A lone arginine on a helix stood at the edge of the binding site on hypoxanthine phosphoribosyltransferase from Candidatus Coatesbacteria, a site otherwise made of strands and loops rich in aliphatic and aromatic side chains. A 65-residue minibinder faced it with two helices. All structures and effects described here were computed, and none was confirmed by experiment.

Target sequence: MNSNIKIKLALDRDAIHQRVNEMGRDISADFKGKDFLLVGVLKGSVCFIADLMRALEVPYTLDFIGVSTYREGTTPSGRVEITYDLQSNFKDRDLLIVEDIVDTGITLDYLLGQLKVRGAKSIAVATLLNKKERRKIDVKTDYVGFEVENKFYVGYGLDYKGMYRHLPFLATLEN

Starting binder: NEDREEAKNFTRQLLEFALKSGDLYSMSAVALSAKMVGTPEEVQAFLDENFTPEHKAHIERYLRR

The two are predicted to dock like this:
């Protein structure tokens, strides 16, 4: 990688905080009276779900799921794998899946299908970023933080080469 | 080392946004980025060059082990 990449501010800390609090209220209104499982998709959702947890006004149980997109490690398969599975019994439970970003929809589609077959009562999706331009599979996105351009985002859980997840704002890396 | 220089360049660009915001949390997060890729001497120089004494004191408490 060379130094031609420019960094531009996409969403500052206050904008993200305000929007996450709005989402928390909207989700709370919809999930009132439900005993639901709040599921973060590792690793990118870590900042979003931490803030969303504190914005929710209804009870929930927290869990996480991890996925990757490889088969043999030498040849990309396009196949999605669960690398860290839910630890909670979710059969007949209402689930809210928390993603950092949905672009192609492939990972999310796989997760929704797997959890449905395994007995989830219902599954809703909250994503901080929705990159519709990259979409390959039509997937539901019940709660969307921001509709964003087809750019590479870092910060607030999203990384570049394992760095920048800790930033409280979102920036784009642009050529 | 190309990666290290890239990361230093990104940190300088991120600093611009943090300083403009006036947000000590964002400034501290960017200072942590500098610490991830710099020697202790480079980090100290980064802090000395870019922050007021008051902000530097706050950031140094944030960065302590």
């Amino acid at each position: 990688m060379n130094s031609n990449i420019k960094i531009k501010l996409a969403l500052d800390r206050d904008a993200i905080h305000q929007r996450v609090n709005e989402m928390g209220r909207d989700i709370s209104a919809d999930f009132k009276g439900k005993d639901f499982l709040l599921v973060g998709v590792l690793k990118g959702s870590v900042c979003f779900i931490a803030d969303l947890m504190r914005a929710l006004e209804v009870p929930y149980t927290l869990d996480f799921i991890g996925v990757s997109t490889y088969r043999e490690g030498t040849t990309p398969s396009g196949r999605v794998e669960i690398t860290y599975d839910l630890q909670s019994n979710f059969k007949d439970r209402d689930l809210l899946i928390v993603e950092d970003i949905v672009d192609t929809g492939i990972t999310l589609d796989y997760l929704l299908g797997q959890l449905k077959v395994r007995g989830a009562k219902s599954i809703a999706v909250a994503t901080l970023l929705n990159k519709k331009e990259r979409r390959k599979i039509d997937v539901k996105t019940d709660y969307v933080g921001f509709e964003v351009e087809n750019k590479f985002y870092v910060g607030y859980g999203l990384d570049y080469k394992g760095m920048y997840r800790h930033l409280p704002f979102l920036a784009t890396l642009e050529n | 080392n190309e990666d290290r220089e890239e990361a230093k360049n990104f940190t300088r660009q991120l600093l611009e946004f943090a300083l403009k915001s006036g947000d000590l949390y964002s400034m501290s997060a960017v200072a942590l980025s500098a610490k991830m890729v710099g020697t202790p001497e480079e980090v100290q120089a980064f802090l000395d060059e870019n922050f007021t004494p008051e902000h530097k004191a706050h950031i140094e408490r944030y960065l302590r082990r």

Each trial was compared with the parent sequence, meaning the best design up to that point. Substitutions always refer to the binder.

Trial 1 made F17->E on helix 1, where the phenylalanine lay against target I7, K8 and L9. Predicted binding was on par with that of the parent sequence, which was retained. The glutamate left target I7 but kept the other two contacts and hydrogen-bonded to the L9 backbone, perhaps offsetting the loss.

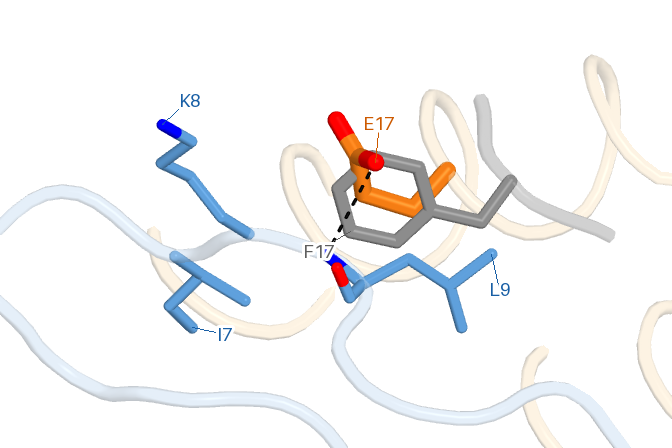
F17->E beside target I7, K8 and L9, with the old side chain gray, the new one orange and target residues blue. Here and below, any dashes link polar atoms that lie close in one sampled model; only those that persist from model to model count as bonds in the text.

Trial 2 introduced A7->F at a helix 1 alanine that touched only target M163. For binding to the target, this was predicted to be beneficial, and it was carried forward. The phenylalanine contacted target Y160, K161, M163 and Y164, with a backbone hydrogen bond to Y164, which also gained a hydrogen bond from binder T11. The ring probably filled space that alanine had left empty.

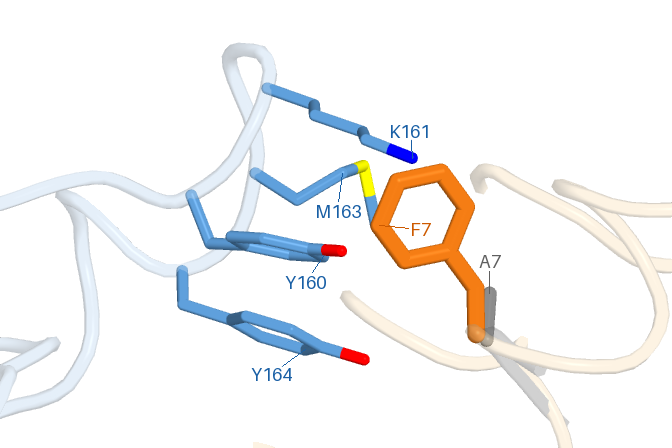
A7->F with target Y160, K161, M163 and Y164.

Trial 3 combined F7->M/F10->Y/V30->A/S33->A. Besides the new ring, it replaced F10, which met target I5, I7, Y160, Y164 and L173, and two helix 2 residues: V30, against target F169, and S33, against target Y164 and hydrogen-bonded to H166. The set was predicted to be highly detrimental to binding and was discarded. M7 lost target K161, Y10 lost target I7 and Y164, A30 merely grazed target L167, and A33 lacked the hydrogen bond. No single loss could be blamed.

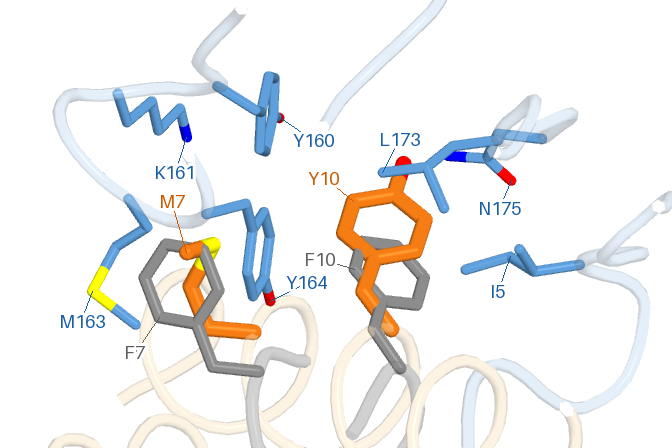
F10->Y and F7->M among target residues including I5, Y160, M163 and Y164.

Trial 4 tested L14->K/S33->T. L14, on helix 1, sat among target I7, Y164, L167 and F169, while S33 bridged target Y164 and H166. Modelled binding suffered greatly, and the pair was dropped. The binder could not be placed reliably, so its new contacts were unknown.

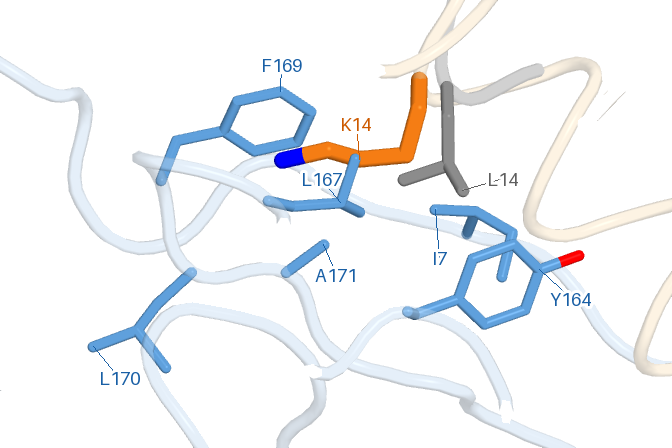
L14->K from the paired variant, overlaid on the earlier pose near target I7, Y164, L167 and F169.

Trial 5 made L14->K alone in that same hydrophobic pocket. Predicted binding was far worse than that of the parent sequence, which stayed in place. Again the binder's position was uncertain. Lysine was thus sufficient for a large loss, presumably because burying a charge among nonpolar side chains is costly.

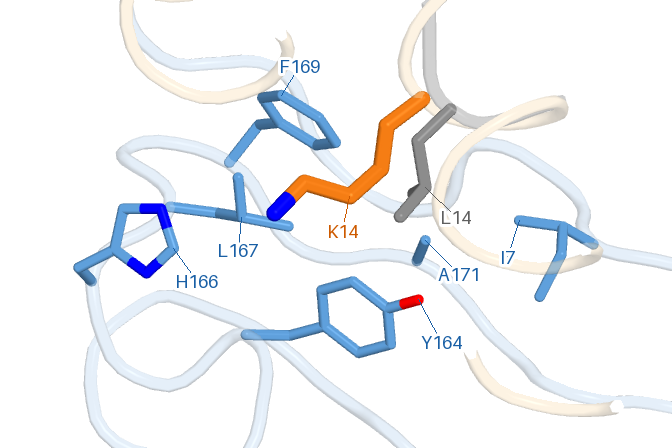
L14->K overlaid on the earlier pose near target I7, Y164, L167 and F169.

Trial 6 made L32->N on helix 2, where leucine only brushed target H166. For binding, the substitution was computed to be harmful and was not kept. Asparagine made equally faint contact, while binder Y25 lost target P168 and binder M36 lost target H166, suggesting an indirect effect on how the helix sat.

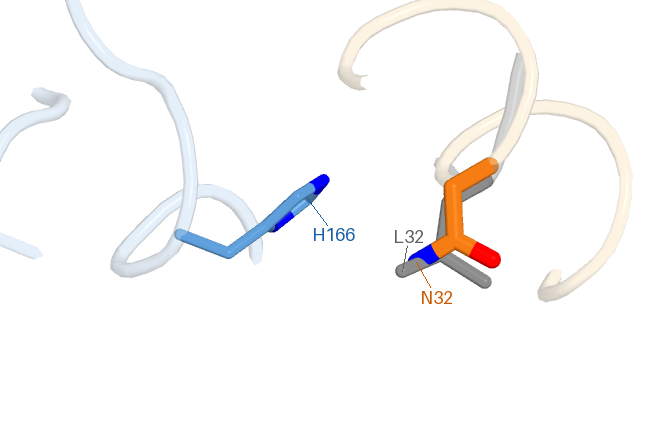
L32->N beside target H166.

Trial 7 introduced Y25->L at a helix 2 tyrosine resting on target R13 and P168. The substitution was predicted to be neutral for binding, and the parent sequence stood. Leucine kept both contacts, so the aromatic ring appeared dispensable.

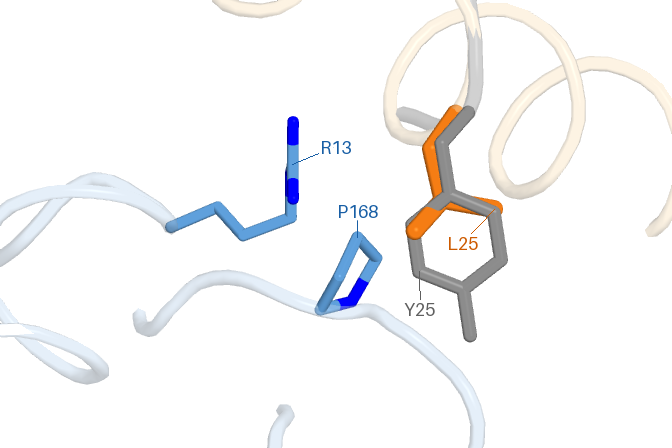
Y25->L with target R13 and P168.

Trial 8 made L32->T, again at the leucine bordering target H166. Modelled binding suffered, and leucine was retained. Threonine packed against the histidine, but binder V37 lost target M163. Both threonine and asparagine favor helices less than leucine does, which might account for the two results.

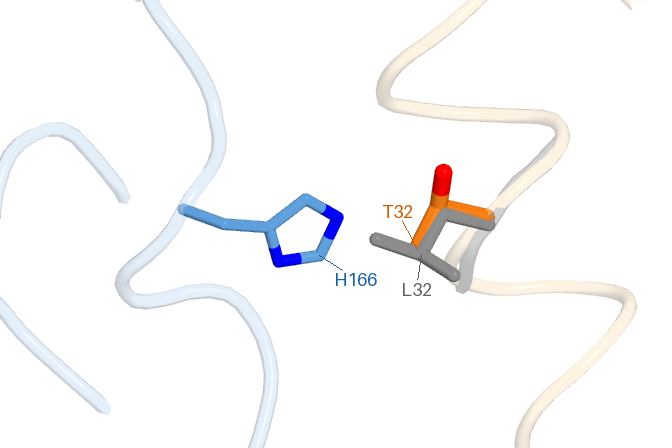
L32->T beside target H166.

Trial 9 tested A29->L on helix 2, where alanine touched target L167 and P168 and made a backbone hydrogen bond to H166. Predicted binding roughly matched that of the parent sequence, which was kept. Leucine preserved the bond and traded target L167 for packing on H166, while binder S26 lost target F169, apparently an even exchange.

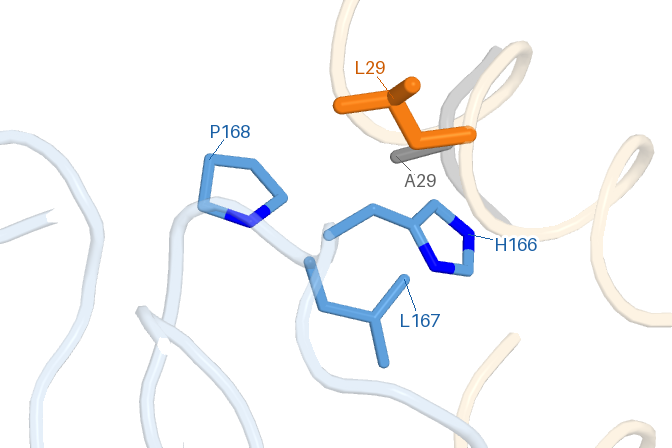
A29->L with target H166, L167 and P168.

Trial 10 paired L14->F/F17->I, changing the pocket leucine and the ring lying along target I7, K8 and L9. For binding to the target, the pair was predicted to be beneficial, and both were carried forward. F14 kept the pocket contacts and added target V154, I17 added target F169, and binder Q13 gained a hydrogen bond to the target I5 backbone. Fuller packing was a plausible cause, though neither substitution was tested alone.

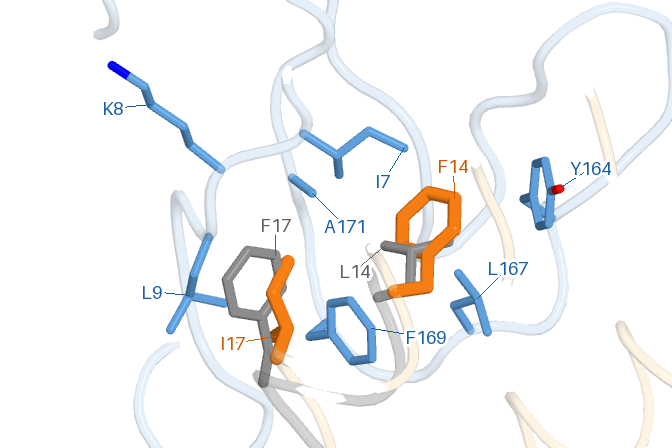
L14->F/F17->I among target residues including I7, L9, Y164 and F169.

Trial 11 made T11->W/I17->W on helix 1. T11 had hydrogen-bonded to target Y164, and I17 had touched target I7, K8, L9 and F169. Relative to the parent sequence, the pair was predicted to be strongly detrimental and was rejected. W11 found no stable partner, and W17 bonded to the target I7 backbone but stopped packing on I7 and F169. Binder F7 also lost its bond to target Y164, so the added bulk may have displaced the helix.

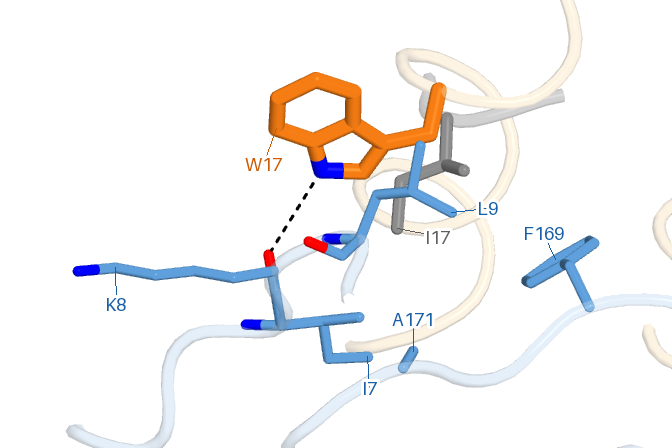
I17->W with target I7, K8, L9, F169 and A171.

Trial 12 combined F10->I/Y25->D/S26->D/S33->A. F10 had occupied the patch around target I5 and Y160, Y25 had rested on target R13 and P168, S26 on target F169, and S33 on target Y164 and H166. Modelled binding improved, and all four entered the parent sequence. Both aspartates formed salt bridges with target R13, joining binder D23. I10 kept every partner except target L173, and A33 gave up the bond to target H166. Binder I17 also lost target I7 and K8. Charge pairing may have outweighed these losses, but the contributions were not separated.

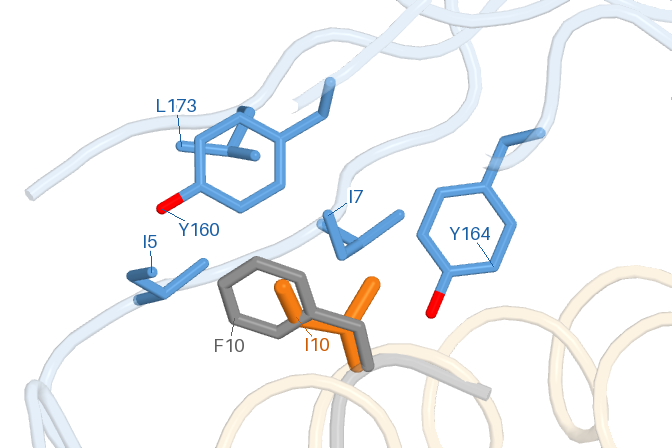
F10->I with target I5, I7, Y160, Y164 and L173.

Trial 13 made I17->T, where isoleucine now touched target L9 and F169. Predicted binding was far worse than that of the parent sequence, and isoleucine stayed. The smaller, more polar threonine reached only target L9. Since glutamate had been tolerated here earlier, any need for nonpolar contact with target F169 probably depended on the substitutions adopted since.

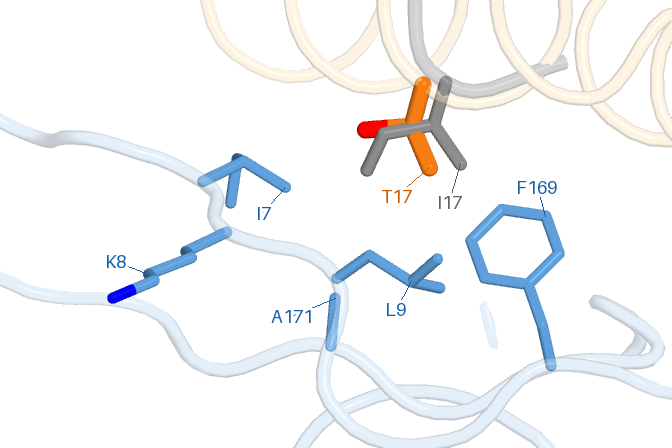
I17->T with target I7, K8, L9, F169 and A171.

Trial 14 tested E6->F/F14->L/I17->W/D23->Q. On helix 1, E6 had paired with target K161 and hydrogen-bonded to Y160, while F14 and I17 both met target F169. D23, in a loop, had paired with target R13. For binding, the set was computed to be very harmful and was discarded. Both salt bridges vanished, and L14 lost target V154, L167 and A171. F6 lay against target M1, N2, I5 and Y160, and W17 kept target L9 and F169, but this packing seemingly could not compensate.

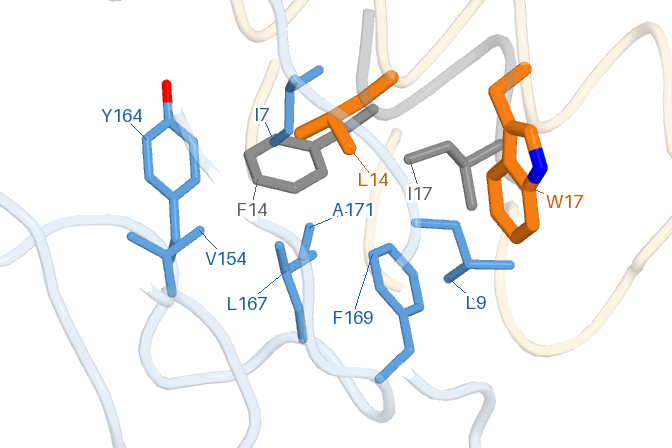
F14->L and I17->W among target residues including L9, V154, L167 and F169.

Trial 15 made L15->A/M36->Q. L15, on helix 1, had no lasting target contact, and M36, on helix 2, touched target M163 and H166. The pair was predicted to be neutral for binding and was not adopted. A15 likewise had no partner and Q36 kept only target M163, suggesting that both positions were peripheral.

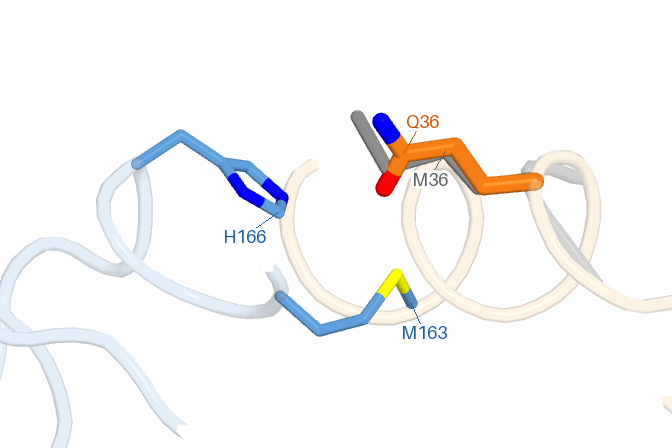
M36->Q with target M163 and H166.

Trial 16 introduced I17->M at the isoleucine against target L9 and F169. Modelled binding suffered, and the parent sequence was retained. Methionine kept both contacts and added target I7, but binder F14 lost target V154 and binder D23 no longer packed on target R13. The longer, flexible chain may have disturbed its neighbors' fit.

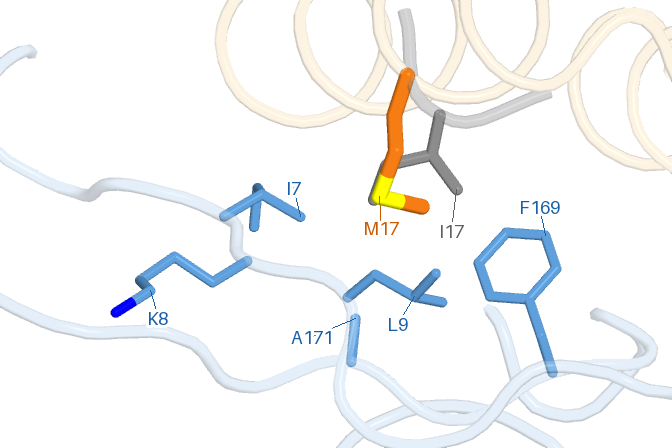
I17->M with target I7, K8, L9, F169 and A171.

Trial 17 made E2->Q at the start of helix 1, where glutamate scarcely reached target M1. Predicted binding was on par with that of the parent sequence, which was kept. Glutamine made no persistent contact, consistent with a position outside the main interface.

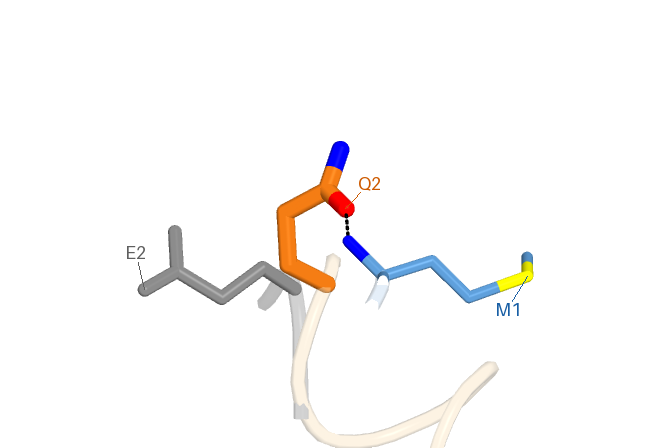
E2->Q beside target M1.

The best design came from trial 12 and carried A7->F/F10->I/L14->F/F17->I/Y25->D/S26->D/S33->A. Its interface was modelled with confidence, and its predicted binding was far better than that of the starting binder.

Final binder: NEDREEFKNITRQFLEIALKSGDLDDMSAVALAAKMVGTPEEVQAFLDENFTPEHKAHIERYLRR

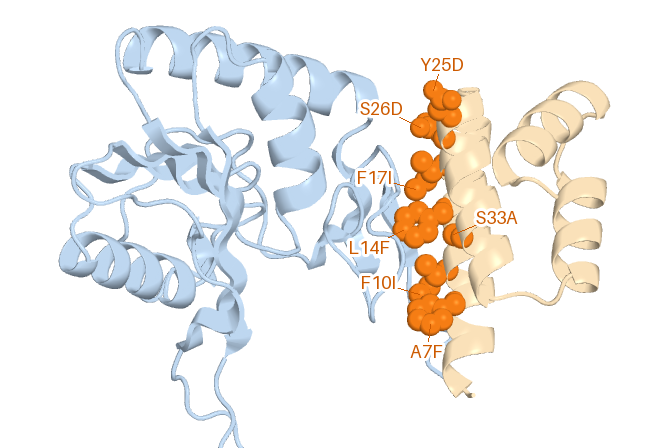
The final complex, with the target pale blue, the binder pale orange and side chains that differ from the start shown as orange spheres.

Overall, the predictions favored a hydrophobic face on binder helix 1: phenylalanine at position 7 against the target loop from Y160 to Y164, a nonpolar residue at 10, phenylalanine at 14 in the pocket lined by target I7, V154, L167 and F169, and isoleucine beside it at 17. The favored design flanked this face with acidic residues, at 3 and 6 for target K161 and at 23, 25 and 26 for target R13, and kept the hydrogen bond from binder T11 to target Y164, although none of these polar contacts was tested singly. Binder positions 2, 15, 29 and 36 tolerated the changes tried. The predictions disfavored lysine at 14, asparagine or threonine in place of leucine at 32, threonine or methionine in place of isoleucine at 17, and both combinations that put tryptophan at 17.